The starting design was an 86-residue helical minibinder that laid its second and third helices across a mostly helical surface of the target, an HTH lacI-type domain-containing protein from Eubacteriales. All structures and binding effects described here were predicted by a model, and none was measured experimentally.

Target sequence: MATLKELAAYTNLSIATISRILNNDPTMVASEDTRRRVLEAAGALGYKKHNKGKVSAVLRFGVAEMLTPAEQLEDPFYLYLKNFVAQECMEQKIDLIPLLRDGESFTCPYPLPLNGIIAIGIFTRTQIEALHQLSDTLVFVDSSPDEARSDSVVINYRLGIEHALDHLFSLGHRQIGFVGPADKLDDWKQPAPEVRRQLFIHFMSARNDYDSSFLIDVPTNAALTERAVTEHLRQGKPLPTAFLTANEENAIGTVRALKAAGLSIPQDVSIISFNDTPLSELMEPPLTSISTRVQEMSSIAVHLLTERSSSTGYLRDIPVKLIVPPTLVVRASTAAPPVGSASDDMIEMQDD

Starting design: MSKEEKEKIVEEFIQELSDFRENSPGKGLNKSEKEIKVIIKLARKLKLDSKLRKATFLFWIFTQLGDSENAEKLYEYLEKKVKETL

In silico complex, binder last:
């Protein structure tokens, strides 16, 4: 087991400097490179801080992610969310440490205690207990699996679907479809119905506008979505005047299939989506989208964890779940339905 | 557009990616908004397909995170593939 003297020799820094960095001393002025060198040296030499407890006003948070780096490339929403968590931590001068996942377990790459953990996305029950071994204080972002012990920050999906549908209704749409998965994993990675789809069906049914032939069940994957929408068209199934897609991957595939069939967006079919990452703006046409407010979600998560990790007086002693309202961002992918649609049929029916 | 006009826009797009890679690592989304808007505008002018648009988005995220290895891989991919559209 390495000593502070051995770390000092290895890094070419004073023992006082190394000790203050390892204890997160707020009076220490050190570059990010110097802090990294000390922490890496501690890991490399097997340094274990003697058990004196946490002694720092500068906070250190672990971040745990549900997706591997490879999976994030296929669905970059959580990578986008992590970017805002990292930005908020940087602005608050909080050390953010990515945790290493190995199956059902997590490790901190440094031998220092964490003040808390930000858990992004969904985890198994075993993984949640593994995170608790690393810190007593957790906040979950975009899931809420541990409400008896941990804070959570989630998006109001009900309000998001309502905003999306109200936008389409205000434009005159009535024949509206959904493109996305029928099932997903719940907060414990167990099979469950997909919430956005269930809410879509609920709201459309409440208006007597629901038509199951306008559902296209497909995973959140652009290539699979393109095939599913192409197959829907080949089978001669009816086409709604607008689609709500579960996320941007479903929107990309839907747009590609409709264009390949000679249809124009939004002139023939309107498209509205979830997440509102920069992919929505990069699309052609740019997507009308429901913003999940990832910057606000990330800021709230860091604040909640800071509050629970503070050594100041009246610490909140109950966990809370914060539900963030989404917003509608109108772009070029939605417009009034085409002439000769359900509107024309409604006009003819009114002759009676 | 003419081939000559497209070649100019391709060169501009690649130059903007290179400048962004060098000047924007770790600045966060709000601090690089002007630069990314230019890159988005050029990507739309080039009518890049959805795969290349996703790669542009990933390049931006990894650059903002300070992940130089992944940002460099995506820069090289984009440079190669966008030039192939000529």
């Amino acid at each position: 087991m390495a000593t502070l003297k051995e770390l000092a020799a290895y890094t070419n820094l004073s023992i006082a400097t190394i000790s203050r960095i390892l204890n997160n001393d707020p009076t220490m002025v050190a570059s990010e490179d110097t802090r990294r060198r000390v922490l890496e040296a501690a890991g490399a030499l097997g340094y274990k801080k003697h058990n004196k407890g946490k002694v720092s006003a500068v906070l250190r948070f672990g971040v745990a992610e549900m997706l591997t780096p490879a999976e994030q490339l296929e669905d970059p929403f959580y990578l986008y969310l992590k970017n805002f968590v990292a930005q908020e931590c940087m602005e608050q001068k909080i050390d953010l440490i990515p945790l290493l996942r190995d199956g059902e377990s997590f490790t901190c790459p440094y031998p220092l205690p964490l003040n808390g953990i930000i858990a992004i996305g969904i985890f198994t029950r075993t993984q949640i207990e593994a995170l608790h071994q690393l810190s007593d204080t957790l906040v979950f972002v975009d899931s809420s699996p541990d409400e008896a012990r941990s804070d959570s920050v989630v998006i109001n999906y009900r309000l998001g679907i309502e905003h999306a549908l109200d936008h389409l209704f205000s434009l005159g749409h009535r024949q509206i479809g959904f493109v996305g998965p029928a099932d997903k994993l719940d907060d414990w990675k167990q099979p469950a119905p997909e919430v956005r789809r269930q809410l879509f069906i609920h709201f459309m049914s409440a208006r007597n506008d629901y038509d199951s032939s306008f559902l296209i069940d497909v995973p959140t994957n652009a290539a699979l979505t393109e095939r599913a929408v192409t197959e829907h068209l080949r089978q001669g199934k009816p086409l709604p005047t607008a689609f709500l897609t579960a996320n941007e991957e479903n929107a990309i595939g839907t747009v590609r299939a409709l264009k390949a069939a000679g249809l124009s967006i939004p002139q023939d079919v309107s498209i509205i989506s979830f997440n509102d990452t920069p992919l929505s703006e990069l699309m052609e046409p740019p997507l009308t989208s429901i913003s999940t407010r990832v910057q606000e979600m990330s800021s709230i998560a860091v604040h909640l964890l800071t509050e629970r990790s503070s050594s100041t007086g009246y610490l909140r002693d109950i966990p809370v779940k914060l539900i963030v309202p989404p917003t509608l961002v109108v772009r070029a992918s939605t417009a009034a339905p085409p002439v000769g649609s359900a509107s024309d049929d409604m006009i003819e029916m009114q002759d009676d | 557009m003419s081939k000559e006009e497209k070649e100019k826009i391709v060169e501009e797009f690649i130059q903007e990616l290179s400048d962004f890679r060098e000047n924007s690592p770790g600045k966060g989304l709000n601090k690089s908004e002007k630069e990314i808007k230019v890159i988005i505008k050029l990507a739309r002018k080039l009518k890049l397909d959805s795969k290349l648009r996703k790669a542009t988005f990933l390049f931006w995220i990894f650059t903002q995170l300070g992940d130089s290895e992944n940002a460099e891989k995506l820069y090289e991919y984009l440079e190669k593939k966008v030039k192939e559209t000529l």

On binder helix 3, Phe57, Leu58, Trp60, Ile61 and Phe62 covered a largely nonpolar patch around target Leu73, Pro76, Leu79, Tyr80 and Pro278. Nearby, binder Lys54 paired with target Glu249, and binder Ser50 hydrogen-bonded to target Arg256. Helix 2 set Leu29 against target Phe84, and Ile40 against target Glu281 and Leu282.

The first variant, W60F, was predicted to strengthen binding greatly. The tryptophan had rested on target Tyr80, whereas the phenylalanine met target Pro278, and binder Leu29 and Ile61 gained contacts with target Asn83. The smaller ring may have let the helices settle more closely. This became the working design.

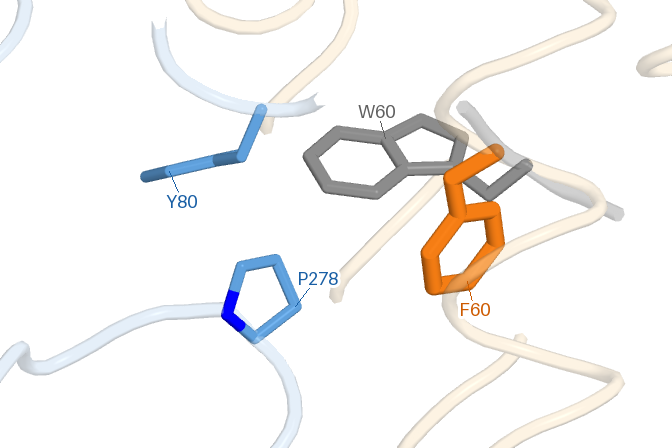
W60F, with the old side chain in gray, the new one in orange, and target Tyr80 and Pro278 in blue. In every panel, a dashed line is a polar contact in that particular model; some don't hold up in repeat predictions, and the text doesn't count them.

With F60G at the same position, predicted binding was far weaker. Glycine lost the contact with target Pro278 and made no lasting replacement. Removing the ring probably left a gap, and glycine may also have loosened the helix. Phe60 stayed.

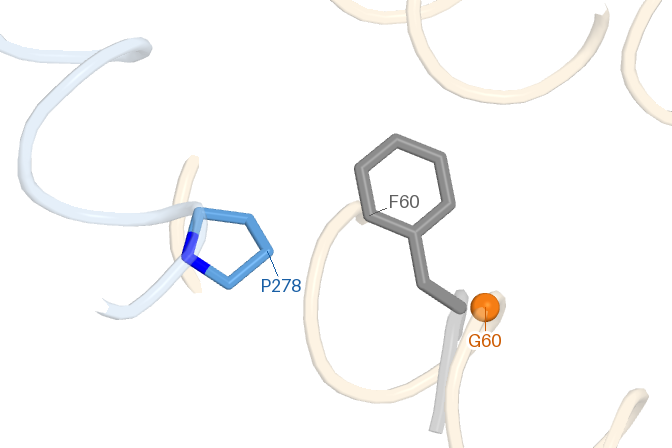
F60G beside target Pro278.

I40V, on helix 2, underperformed in silico and was dropped. Valine still touched target Glu281 and Leu282, but binder Arg44 lost contact with that leucine, and binder Ile61 lost its backbone hydrogen bond to target Asn83. One methylene fewer may have slackened the packing.

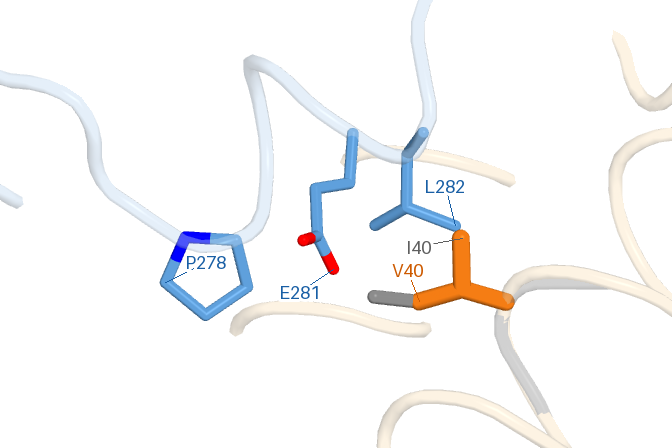
I40V with target Pro278, Glu281 and Leu282.

The R53A variant was expected to be a much stronger binder. On helix 3, the arginine had lain against target Leu282 and Met283, and alanine kept only the former. Binder Ser50 now reached target Ile252, while binder Lys37 lost its salt bridge to target Glu281. A long, charged side chain had plausibly crowded this nonpolar spot. Ala53 joined the working design.

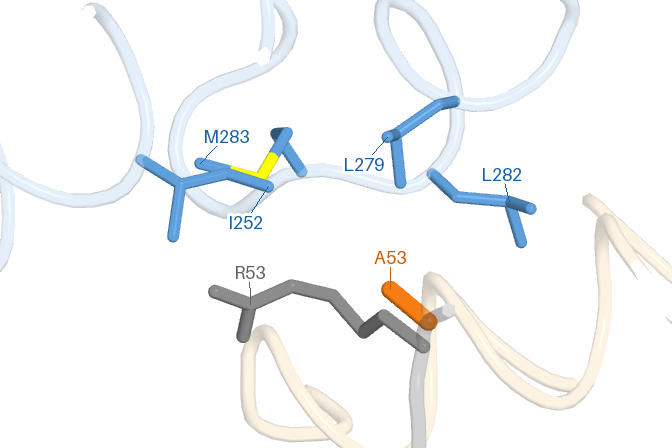
R53A among target Ile252, Leu279, Leu282 and Met283.

E7K left predicted binding essentially unchanged and was not kept. Neither side chain at this helix 1 position engaged the target consistently, which likely explains why reversing the charge mattered little.

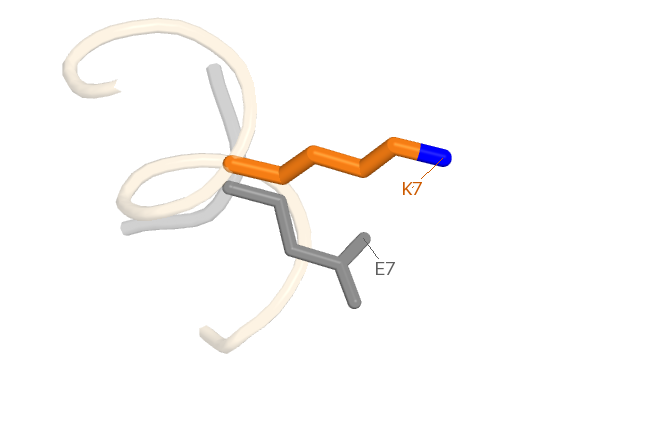
E7K, with no target residue near enough to be drawn.

K31R, on helix 2, performed on a par with the working design in silico. The lysine had formed a salt bridge with target Glu91, while arginine only grazed target Gln87 and Glu91. That ion pair apparently contributed little. Lys31 remained.

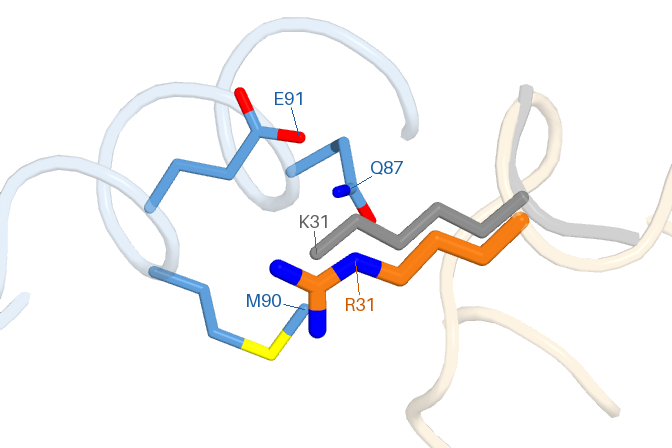
K31R near target Gln87, Met90 and Glu91.

S50L was predicted to weaken binding and was set aside. Leucine lay against target Ile252 and Arg256 but could not reproduce serine's hydrogen bond to the arginine. Binder Lys54 also lost contacts with target Leu73 and Pro76. A bulky nonpolar group seemed a poor partner for the charged arginine.

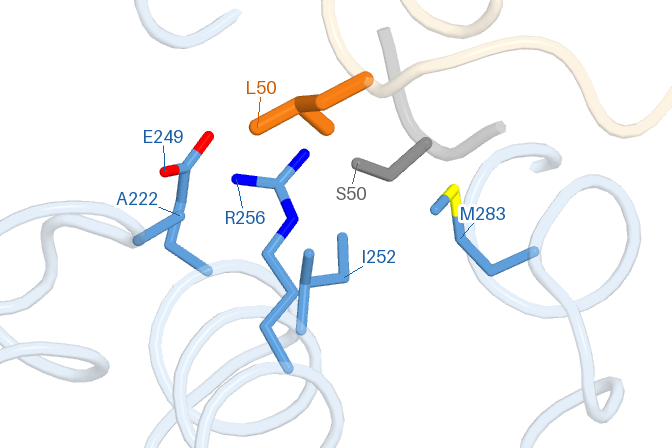
S50L with target Glu249, Ile252, Arg256 and Met283.

For L58V, on helix 3, predicted binding was weaker. Leucine had spanned target Leu73 and Pro76, but valine reached only the proline. Its shorter side chain was the likely cause, perhaps along with the poorer fit of a beta-branched residue in a helix. Leu58 was retained.

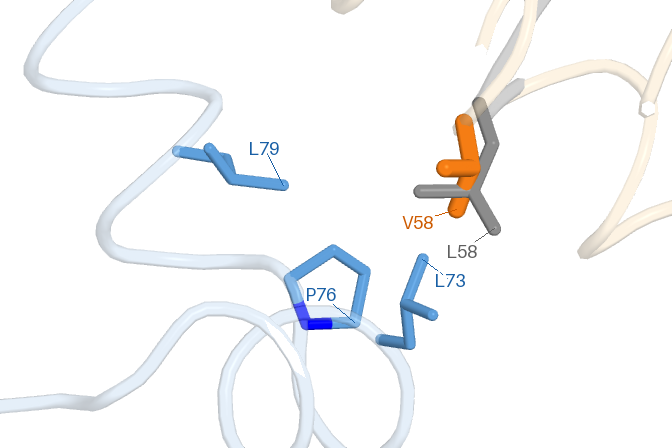
L58V facing target Leu73, Pro76 and Leu79.

The double substitution L29P/L74Y outperformed the working design in silico. Binder Leu29 had touched target Tyr80, Asn83 and Phe84 and made a backbone hydrogen bond to target Gln87. Proline gave up that bond and the tyrosine contact, and nestled against the other residues. Binder Asn30 and Gln64 gained contacts with target Gln87 and Asn83, respectively. On binder helix 4, Tyr74 brushed target Leu73, where leucine had made no lasting contact. Proline may have helped position helix 2, but neither substitution was tried alone, so the credit could not be divided. Both were carried forward.

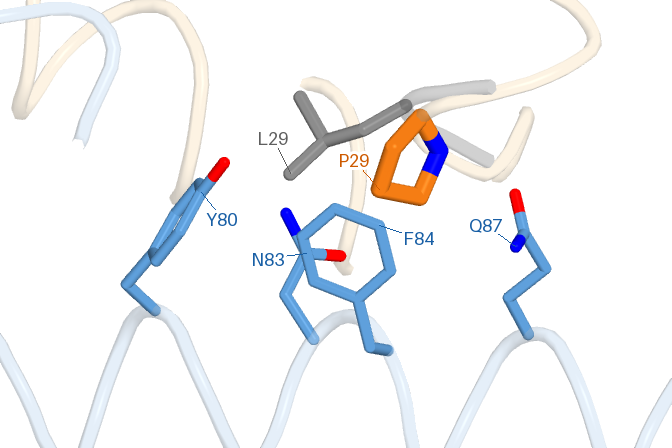
L29P with target Tyr80, Asn83, Phe84 and Gln87.

K47R, in a binder loop, made no clear difference to predicted binding and was not adopted. Arginine kept lysine's contact with target Glu284 and added a salt bridge to it. Competition from water may have limited the value of that pair.

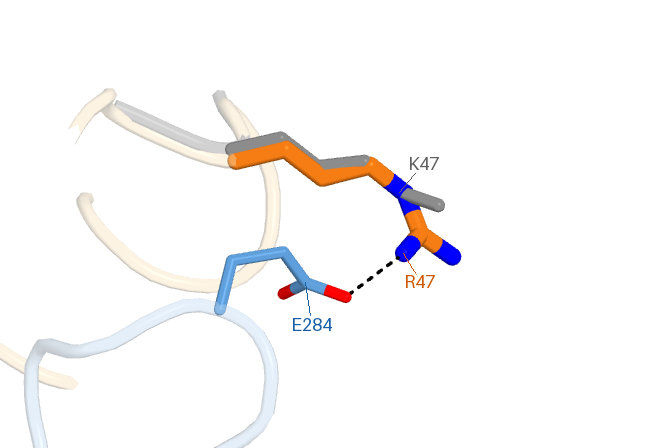
K47R next to target Glu284.

The K51N/F57L variant was expected to bind about as well as the working design. Binder Lys51 had only skimmed target Arg256, whereas asparagine hydrogen-bonded to it. Binder Leu57 kept target Pro76 and Pro278 but lost the ring's contacts with target Tyr80, Thr277 and Leu279. A gain may have offset a loss, or both substitutions may have been neutral. Neither was kept.

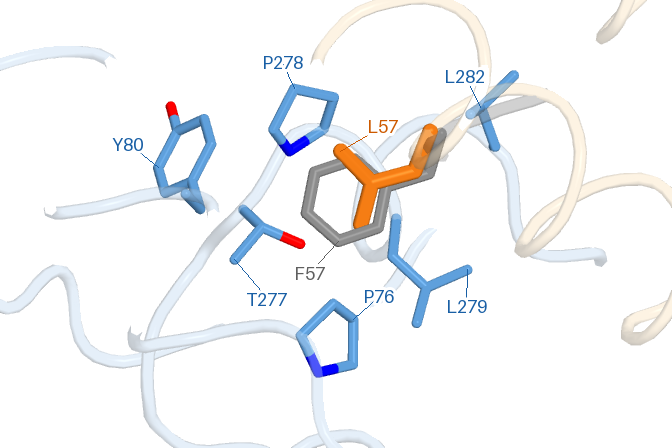
F57L among target Pro76, Tyr80, Thr277, Pro278 and Leu279.

Predicted binding held level with Y74F. Phenylalanine sat more fully against target Leu73 than tyrosine had, suggesting that neither this closer contact nor the hydroxyl was decisive. The working design kept Tyr74.

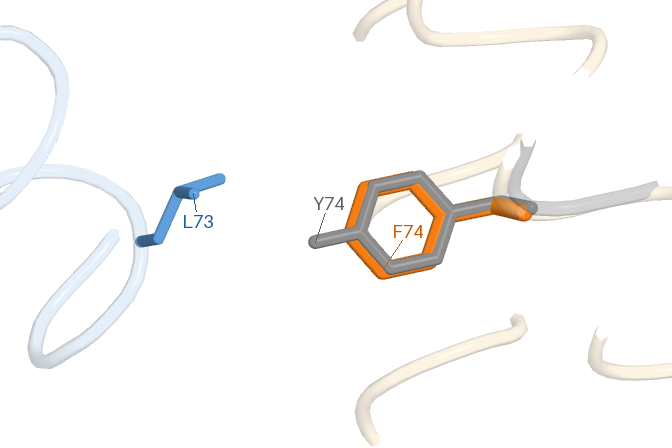
Y74F beside target Leu73.

K54Y roughly matched the working design in silico and was not taken up. Tyrosine preserved lysine's hydrogen bonds to the backbone of target Leu73 and Glu74, replaced the salt bridge to target Glu249 with a hydrogen bond, and reached target Leu279. Meanwhile, binder Ser50 and Leu58 lost touch with target Ile252 and Leu73, respectively. A long hydrogen-bond donor seemed sufficient here, even without a charge.

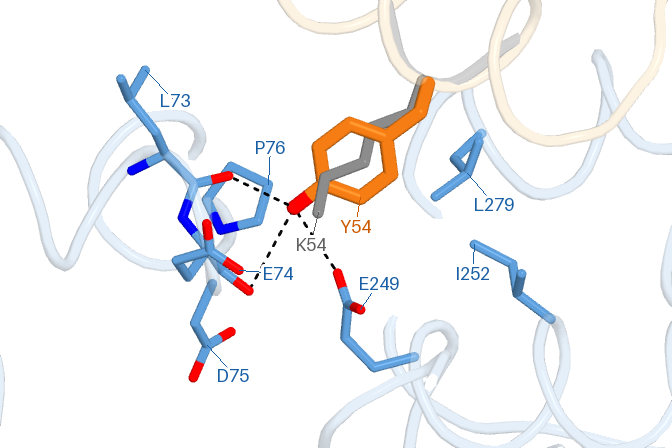
K54Y with target Leu73, Glu74, Pro76, Glu249 and Leu279.

L58M was predicted to leave binding much as it was. Methionine touched target Leu73 and Pro76 just as leucine did, consistent with valine having been too short. Leucine stayed in place.

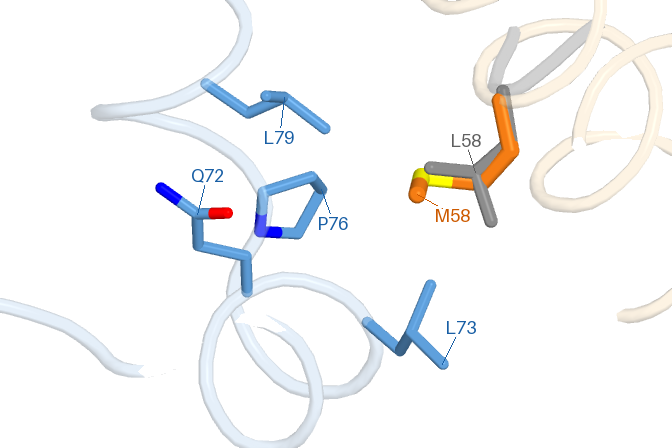
L58M near target Gln72, Leu73, Pro76 and Leu79.

With I61T, on helix 3, predicted binding was about the same. Threonine kept target Leu79 and traded target Tyr80 for Asn83, while binder Phe60 lost contact with target Pro278. Lying between nonpolar and polar neighbors, this position appeared to accept either character. Ile61 was retained.

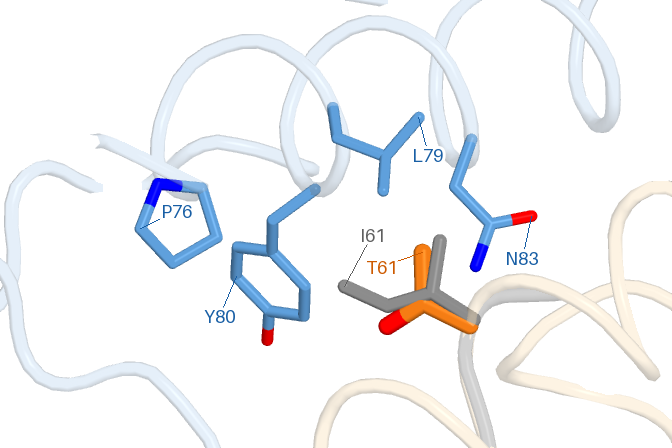
I61T with target Pro76, Leu79, Tyr80 and Asn83.

The L58K variant was expected to be a comparable binder and was not carried forward. Lysine lay along target Pro76 and hydrogen-bonded to the backbone of target Leu73, so reach seemed more important than a wholly nonpolar side chain. Binder Lys54 lost the same contacts as in S50L, suggesting that those losses alone did not explain that earlier result.

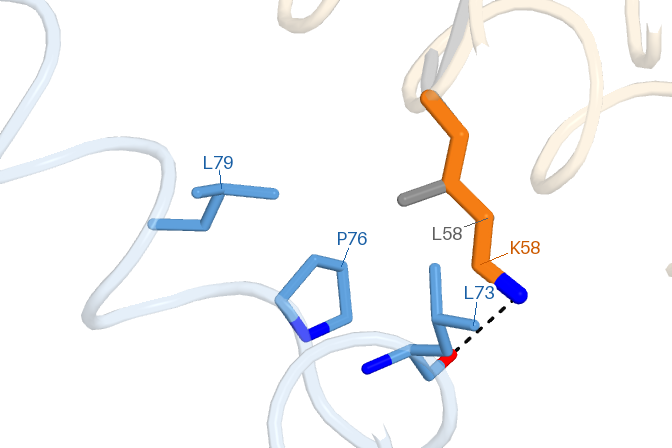
L58K facing target Leu73, Pro76 and Leu79.

S50D had no appreciable effect on predicted binding, and Ser50 stayed. Aspartate kept the contacts with target Ile252 and Met283 and formed a salt bridge to target Arg256 in place of serine's hydrogen bond. Together with S50L, this suggested that the arginine needed a polar partner, though not necessarily a charged one.

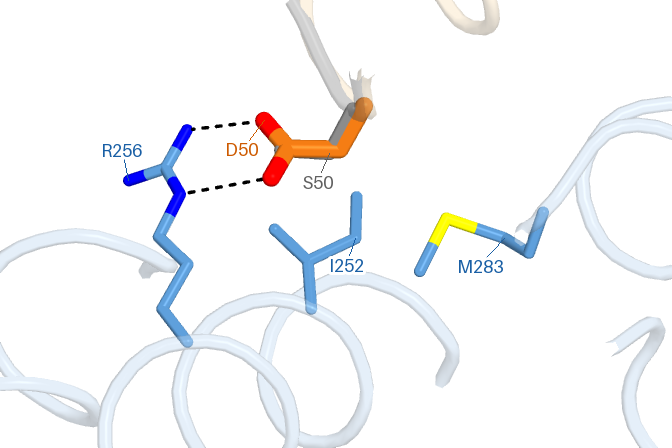
S50D with target Ile252, Arg256 and Met283.

The best design overall carried L29P/R53A/W60F/L74Y. It was expected to be a far stronger binder than the starting design, and its interface was modelled with confidence.

Final design: MSKEEKEKIVEEFIQELSDFRENSPGKGPNKSEKEIKVIIKLARKLKLDSKLAKATFLFFIFTQLGDSENAEKYYEYLEKKVKETL

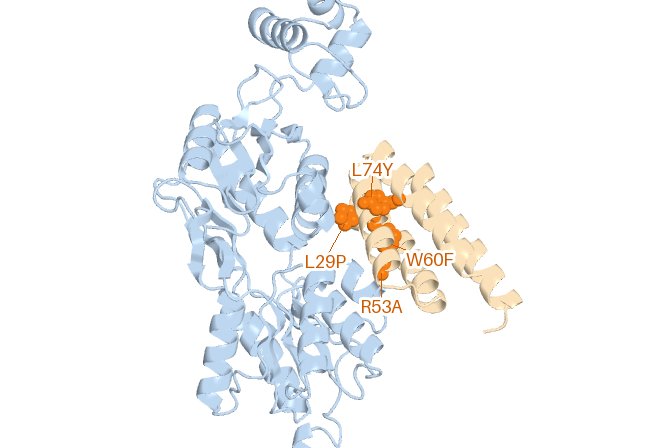
The whole final complex, with the target in pale blue, the binder in pale orange, and side chains that differ from the start as orange spheres.

Against this target, the predictions favored a largely nonpolar face on binder helix 3, with Phe57, Leu58, Phe60, Ile61, Phe62 and Leu65 covering the patch around target Leu73, Pro76, Leu79, Tyr80 and Pro278. The clearest preferences in the binder were phenylalanine at 60 and a small alanine at 53, beside target Leu282. Position 58 needed enough length to reach target Leu73, which leucine, methionine and lysine all supplied. Isoleucine was preferred to valine at 40, and Pro29 and Tyr74 were favored as a pair.

Around that core, the predictions favored serine or aspartate at binder position 50, facing target Arg256, and a long hydrogen-bond donor such as lysine or tyrosine at 54, between target Glu249 and the backbone of target Leu73 and Glu74. Added salt bridges brought no clear predicted gain. The binder residues to avoid, by these predictions, were glycine or tryptophan at 60, arginine at 53, leucine at 50, and valine at 40 or 58.